Changing a minibinder against an SRPBCC family protein, round by round

The target is an SRPBCC family protein from leotiomyceta, and its sequence may represent one domain of the full protein: MAVVKVYQYTGTVHAPIGEVWALLSAFGSPKLWIPDCILTTVEGFGIGSTRTIAFGANPNIMIRETLHSFDVPKYSVRLHVDRDDLPGVDSYATFFLKQISRHETEMTWIGESSIPDEEGRANLRVWLERTYSGFERRLNRLLAH

The starting design is a 74-residue minibinder: MDIGKLTDKQKIKLARALFEYFEKNGDPESVGLAMAIADAIFLGKLDIPDEELRKKAEKILDEFYDNADEILSQ

This is the structural model for those sequences.
Amino acid sequence: MAVVKVYQYTGTVHAPIGEVWALLSAFGSPKLWIPDCILTTVEGFGIGSTRTIAFGANPNIMIRETLHSFDVPKYSVRLHVDRDDLPGVDSYATFFLKQISRHETEMTWIGESSIPDEEGRANLRVWLERTYSGFERRLNRLLAH
Amino acid sequence: MDIGKLTDKQKIKLARALFEYFEKNGDPESVGLAMAIADAIFLGKLDIPDEELRKKAEKILDEFYDNADEILSQ
């Protein structure tokens, strides 16, 4: 099953790129910036370490993310994503940041998946759109003046 | 400084200072170490299996907490 792009979100965080990078690359920080996240745990260190992100009700899901790779010059991290509601499906989340100005950071998130059917990909696309736009809103609440 | 009472904004400021420190000292292994030390700031746990790296990370974390008043005042 091939991994394909399902959704890409580009938004703006009204904060310096260094603050956005520090928060997003802090592997244990997701409870601060992921909407509906009720618990974050981390296991291991560096490439191959994992974090578990528990979401509250509607839907109540668990997501395990493995640090796959990063590219510091691009302010980028790629995560392998294993969702308990999508067994046997390989998914990836990648973000990268670009400085727009001293206090404006462009943030892009790309969701990829091996879901074999279009209905499944469409459902994931809806979830990703809600989730990634939620990152932008939450990060602006946390970091903007 | 009572590190158990840091607010989320204070933790973010410390994490920013931490990553800036590692950017200035820049080797590829430093990013993974910075991520792990940030976990101690946000989760209160430092899970590094390699004892030498863990001791290095603990020393860096202690230095950041010892200077937290100065870091947070910026």

Every structure and binding outcome here comes from prediction, and none has been measured.

The binder starts with three helices against the target. On helix 1, D8 meets target L32, I12 lies against target L23 and L143, R16 forms a salt bridge with target E19, and F19 covers target A22 and S25. On helix 2, V31 touches target F70 and V72, M35 reaches target S25 and L67, and A38 faces target A26. Further along, D39 hydrogen-bonds to the backbone of target G28, F42 spreads across target L23, A26, S29 and L32, and L43 rests on target G28 and V42. The binder's A36, I48 and L53 gather around target F45.

Each round changes the baseline, meaning the best design so far. Target residues are labelled as such, and all others belong to the binder.

1. When you put L43I into the binder, predicted affinity for the target holds about level. On helix 2, isoleucine touches target G28 and V42 just as leucine does. Nearby, D39 gains a hydrogen bond to the backbone of target F27, while M35 loses target L67. These equally sized hydrophobic side chains seem interchangeable here, and the baseline keeps L43.

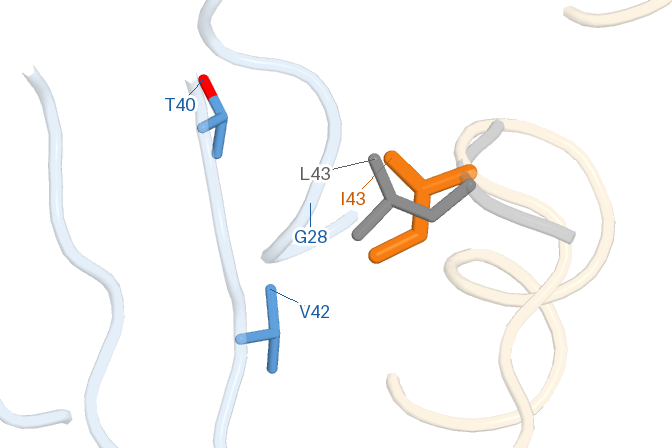
L43I beside target G28, T40 and V42, with the old side chain in gray, the new one in orange and target residues in blue. Each close-up shows one of several predicted models, with close polar atoms joined by dashes; some don't hold up in repeat predictions, and the text doesn't count them.

2. The likely effect of V31I is that binding gets neither much stronger nor much weaker. Either side chain sits against target F70 and V72. Isoleucine's extra carbon finds no new partner, which may be why it adds so little. V31 stays.

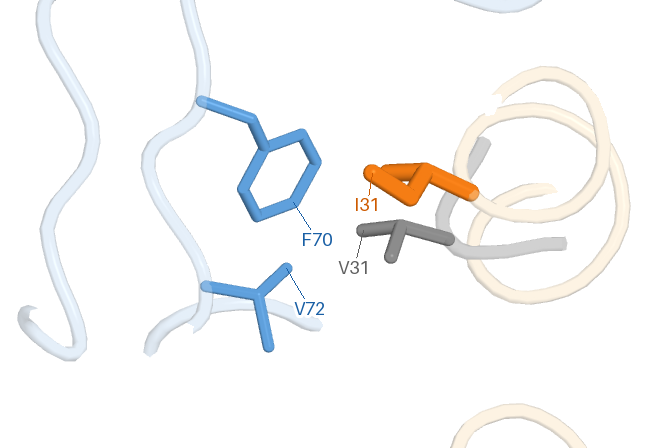
V31I next to target F70 and V72.

3. Relative to the baseline, F42I+D47S greatly strengthens the modelled association with the target. On helix 2, the broad phenylalanine ring gives way to an isoleucine that touches only target L23. In the following loop, D47 grazes target G44 and F45, whereas serine makes no lasting contact.

Helix 1 also adjusts. K9 gains a hydrogen bond to the backbone of target A144, F19 adds target W21, and I12 trades target L23 for target E19, while D8 leaves target L32 and R16 stops leaning on target E19. A smaller residue at position 42 may let the helices settle better, but neither change is tested alone, so the credit belongs to the pair. Both enter the baseline.

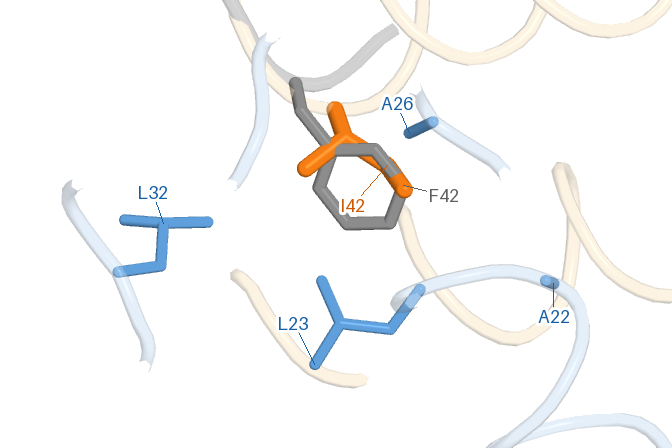
F42I near target A22, L23, A26 and L32, with the old binder laid onto the new pose.

4. The A15L variant's predicted affinity for the target decreases. Alanine on helix 1 only brushes target A22, while leucine reaches target L23 and A26. Several neighbors return to their starting contacts, K9 loses its bond to target A144, and F19 loses target S25. The added bulk may keep helix 1 from seating as well as before, so extra contact at one position need not help overall. A15 stays.

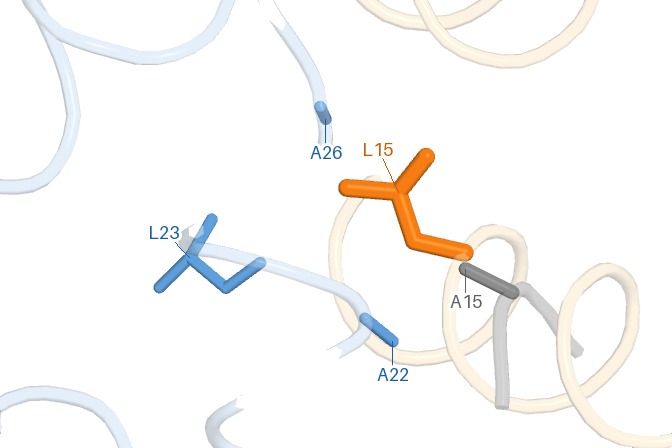
A15L facing target A22, L23 and A26.

5. The change is M35D, and the computed hold on the target is far looser. Methionine extends from helix 2 into a largely hydrophobic patch formed by target S25, F27, L67 and F70. With aspartate, the binder cannot be placed reliably. A short, charged side chain would probably leave this patch unfilled and pay heavily for shedding its water. The baseline keeps M35.

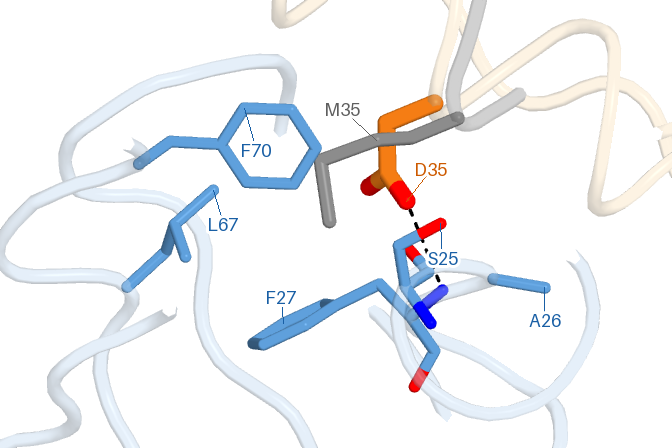
M35D among target S25, F27, L67 and F70.

6. Try F19Y+L43V, and binding to the target holds roughly steady, per the model. Tyrosine keeps the ring against target W21 and A22 and hydrogen-bonds to target S25. Valine stays on target G28 but exchanges target L32 for target S29. Elsewhere, V31 gains target V72 and M35 loses target S25 and F27, among other trades. Both changes preserve much of the original chemistry, and gains may offset losses. Neither is kept.

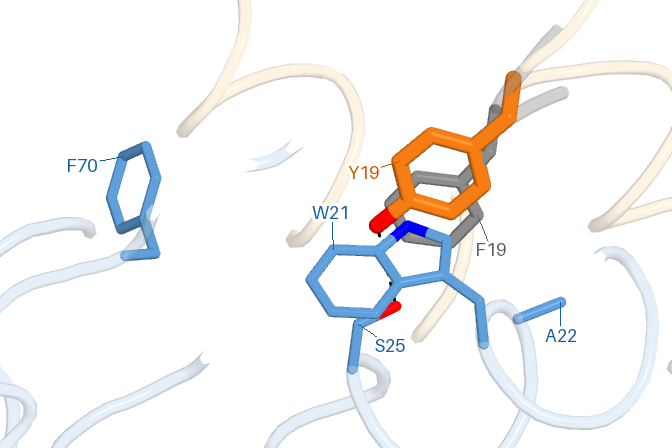
F19Y alongside target W21, A22, S25 and F70.

7. When you put D39M into the binder, predicted affinity falls sharply. In the baseline, this helix 2 aspartate touches target A26 and hydrogen-bonds to the backbone of target F27 and G28. Methionine lies against target G28 and V42 without those bonds. A carboxylate is well suited to a loop's exposed backbone NH groups, and hydrophobic contact appears to be a poor substitute. D39 stays.

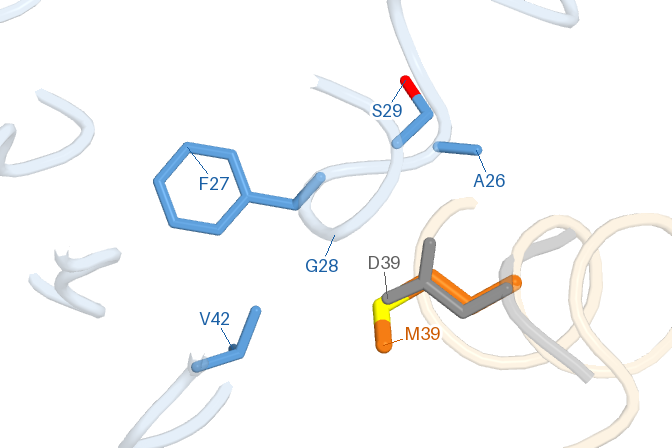
D39M near target A26, F27, G28 and V42.

8. The likely effect of F19Q+L43N is that binding gets much weaker. Glutamine keeps target A22 and hydrogen-bonds to target S25, but loses target W21. Asparagine bonds to the backbone of target G28 and gives up target L32. M35 also comes away from target F27 and L67. The new hydrogen bonds apparently cannot repay the lost hydrophobic packing, though this round cannot divide the blame. Both changes are dropped.

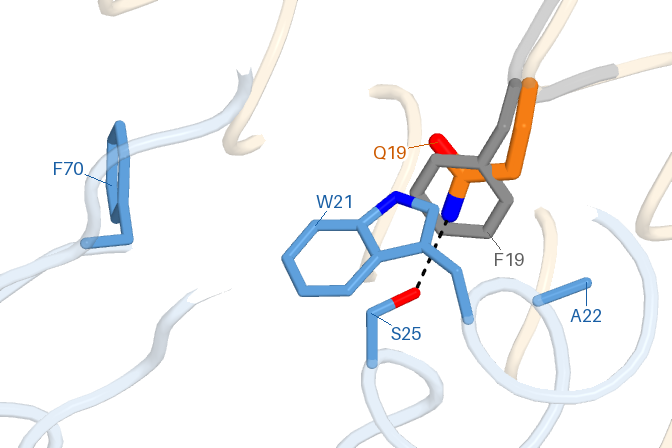
F19Q beside target W21, A22, S25 and F70.

9. Relative to the baseline, D39I+L53V greatly weakens the predicted association. No dependable bound arrangement emerges, so there are no new contacts to compare. Isoleucine's side chain cannot replace aspartate's hydrogen bonds to target F27 and G28, and valine shortens the helix 3 side chain that meets target F45. Either could contribute, and neither is carried forward.

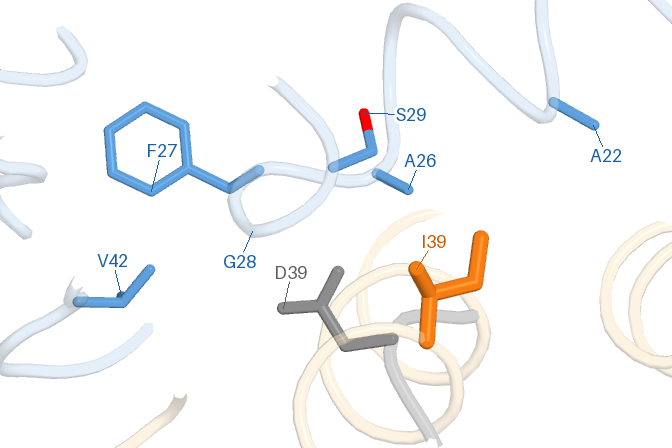
D39I with target A26, F27, G28, S29 and V42.

10. The D39N variant's modelled affinity for the target decreases. Asparagine has nearly the shape of aspartate, and it retains both the contact with target A26 and the backbone bond to target G28. The bond to target F27 disappears. Replacing the carboxylate with an amide removes the charge and turns an acceptor into a donor, which probably suits this loop less well. D39 stays.

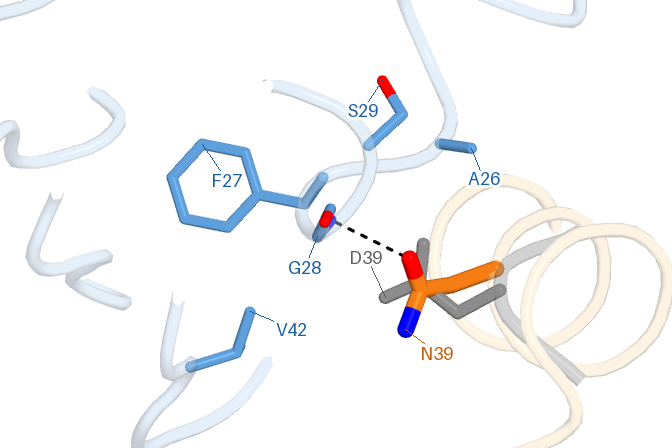
D39N next to target A26, F27, G28 and S29.

11. The change is D39Q, and the expected hold on the target is looser. Glutamine also bonds to the backbone of target G28 and misses target F27. It loses target A26 as well, while M35 slips off target F27 and L67. Gains elsewhere, such as V31 reaching target V72, do not compensate. A longer reach apparently cannot make an amide do the carboxylate's job, and the baseline stands.

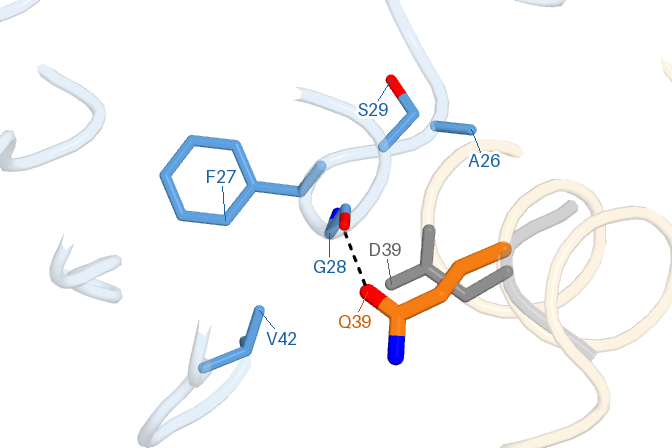
D39Q beside target A26, F27, G28 and S29.

12. Try I48W, and binding to the target drops steeply, per the model. I48 lies in the loop between helices 2 and 3, where it meets target F45. The tryptophan variant has no trustworthy placement on the target. Its large ring system may crowd the contact or disturb the binder's own loop, but there are no new contacts to tell us which. I48 stays.

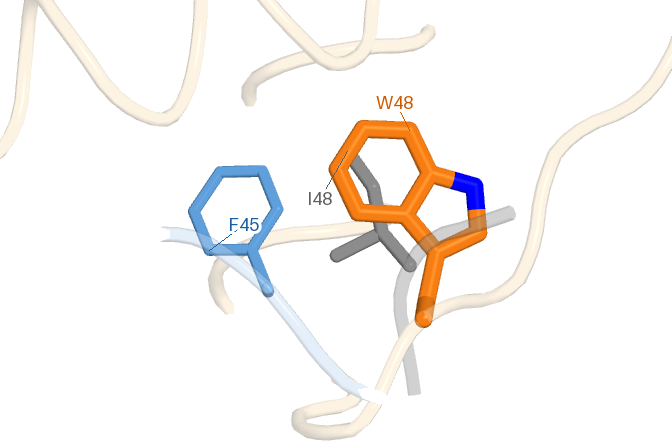
I48W next to target F45.

13. When you put A15Y+L53F into the binder, computed affinity falls a long way. Tyrosine presses against target A22, L23 and A26 and bonds to the backbone of target A22, while phenylalanine keeps leucine's contact with target F45. The whole binder shifts, with F19 losing target W21 and M35 losing target F27. Crowding at position 15 would fit round 4, although L53F may also play a part. Neither change is kept.

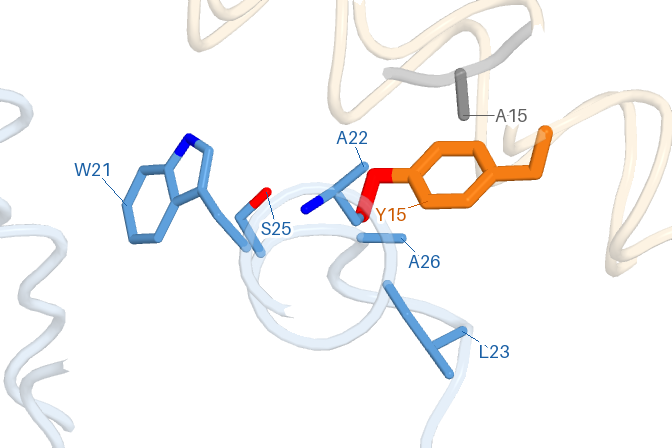
A15Y facing target W21, A22, L23 and A26.

14. The likely effect of A36S is that binding gets stronger. This helix 2 position only skims target F45, whether it holds alanine or serine. The visible gain is over on helix 1, where I12 recovers target L23. Serine adds a small polar hydroxyl, but the local contacts do not explain the improvement. A36S joins F42I and D47S in the baseline.

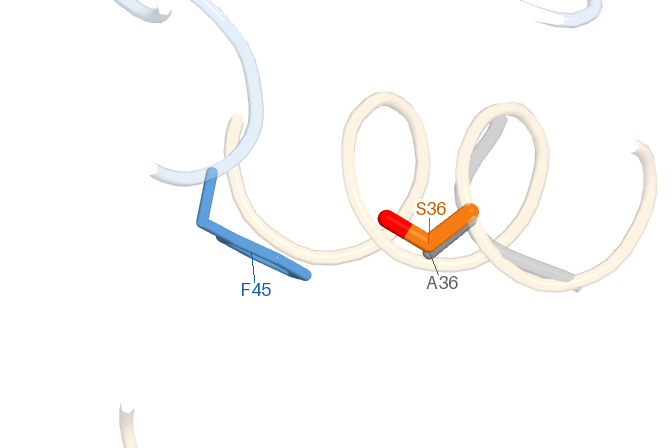
A36S beside target F45.

15. Relative to this new baseline, D39N greatly weakens the modelled association. Aspartate now nestles against target A26 and F27 while bonding to the backbone of target F27 and G28. Asparagine retains only the bond to target G28. The penalty is larger than in round 10, possibly because packing is lost here along with the bond to target F27. D39 stays.

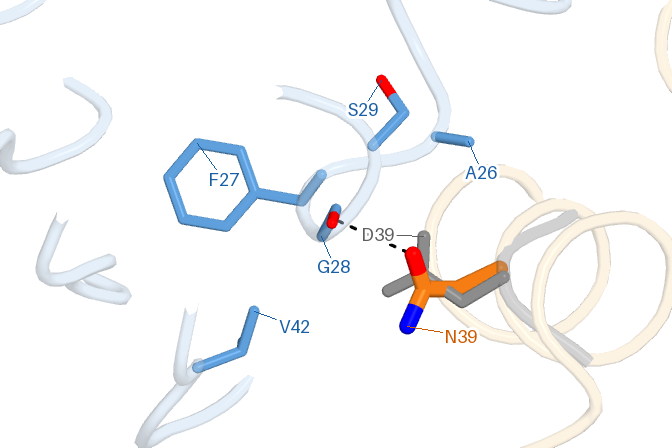
D39N near target A26, F27, G28 and V42.

16. The F19Q variant's predicted affinity decreases sharply. Phenylalanine covers target W21, A22 and S25, whereas glutamine touches target A22 and hydrogen-bonds to target S25. This isolates a change from round 8 and shows that it is costly even without L43N. Tyrosine in round 6 also bonds to target S25 but keeps target W21, suggesting that the ring's packing is what matters. F19 stays.

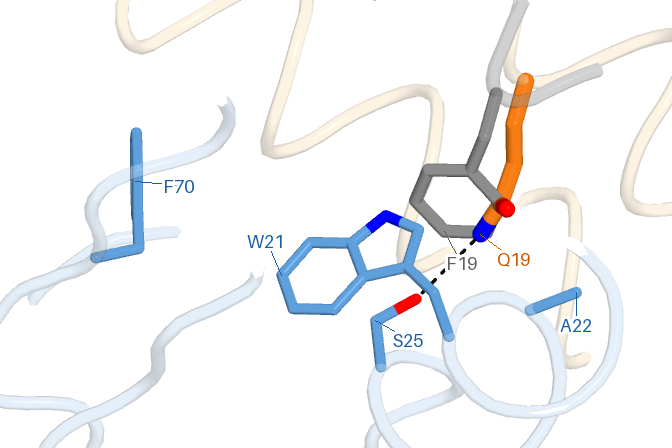
F19Q with target W21, A22, S25 and F70.

17. The changes are R16Q+A38W, and the computed hold on the target is far looser. In the baseline, R16 touches target G18 and A38 sits against target A26, but the variant finds no convincing bound position. Tryptophan may be too large for the space alanine occupies, and glutamine removes a positive charge near target E19. Their effects cannot be separated, and both are dropped.

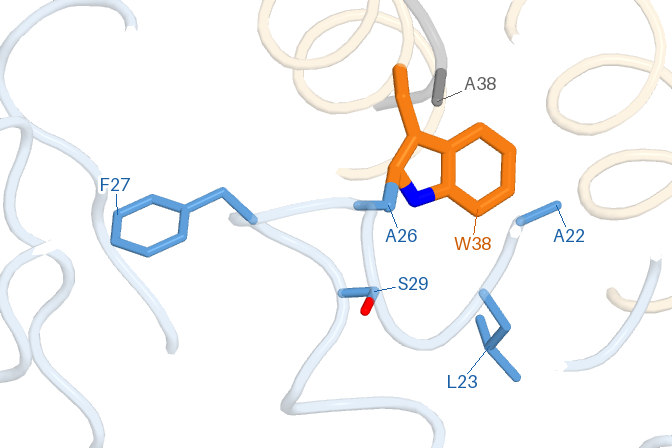
A38W near target A22, L23, A26 and F27.

The best design overall carries A36S+F42I+D47S. It is predicted to bind far better than the starting design, with a confidently modelled interface. Its sequence is: MDIGKLTDKQKIKLARALFEYFEKNGDPESVGLAMSIADAIILGKLSIPDEELRKKAEKILDEFYDNADEILSQ

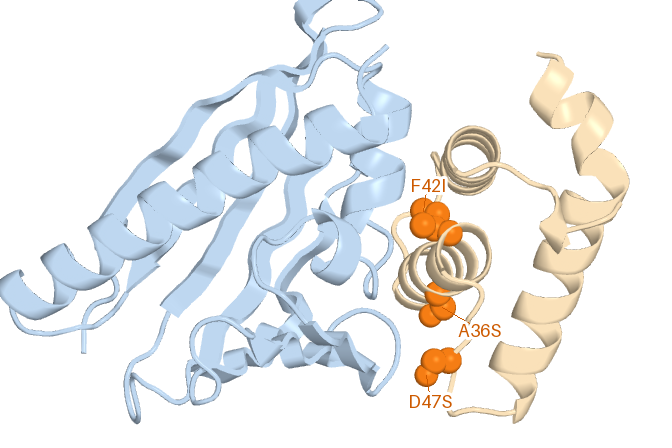
The whole final complex, with the target in pale blue, the binder in pale orange and the side chains changed by A36S+F42I+D47S as orange spheres.

So what does this target want from a binder? The predictions favor an aspartate at position 39, hydrogen-bonded to the backbone of target F27 and G28, where even closely related amides fall short. They also favor an aromatic ring at position 19 against target W21 and A22, and a hydrophobic side chain such as methionine at position 35, reaching target F27, L67 and F70.

Around that center, I12 meets target L23 and L143, and K9 forms a salt bridge with target E19, though neither position is varied here. L33, I48 and L53 supply aliphatic side chains around target F45. The predictions prefer I42 and S47 taken together, along with serine at position 36, and they tolerate isoleucine at positions 31 and 43.

They argue against losing the carboxylate at position 39, placing aspartate at 35, or trading the ring at 19 for glutamine. Added bulk also fares poorly at positions 15 and 48, and possibly at 38, where it is tested only alongside another change. The favored binder keeps a medium-sized aliphatic residue at 48 and small alanines at 15 and 38.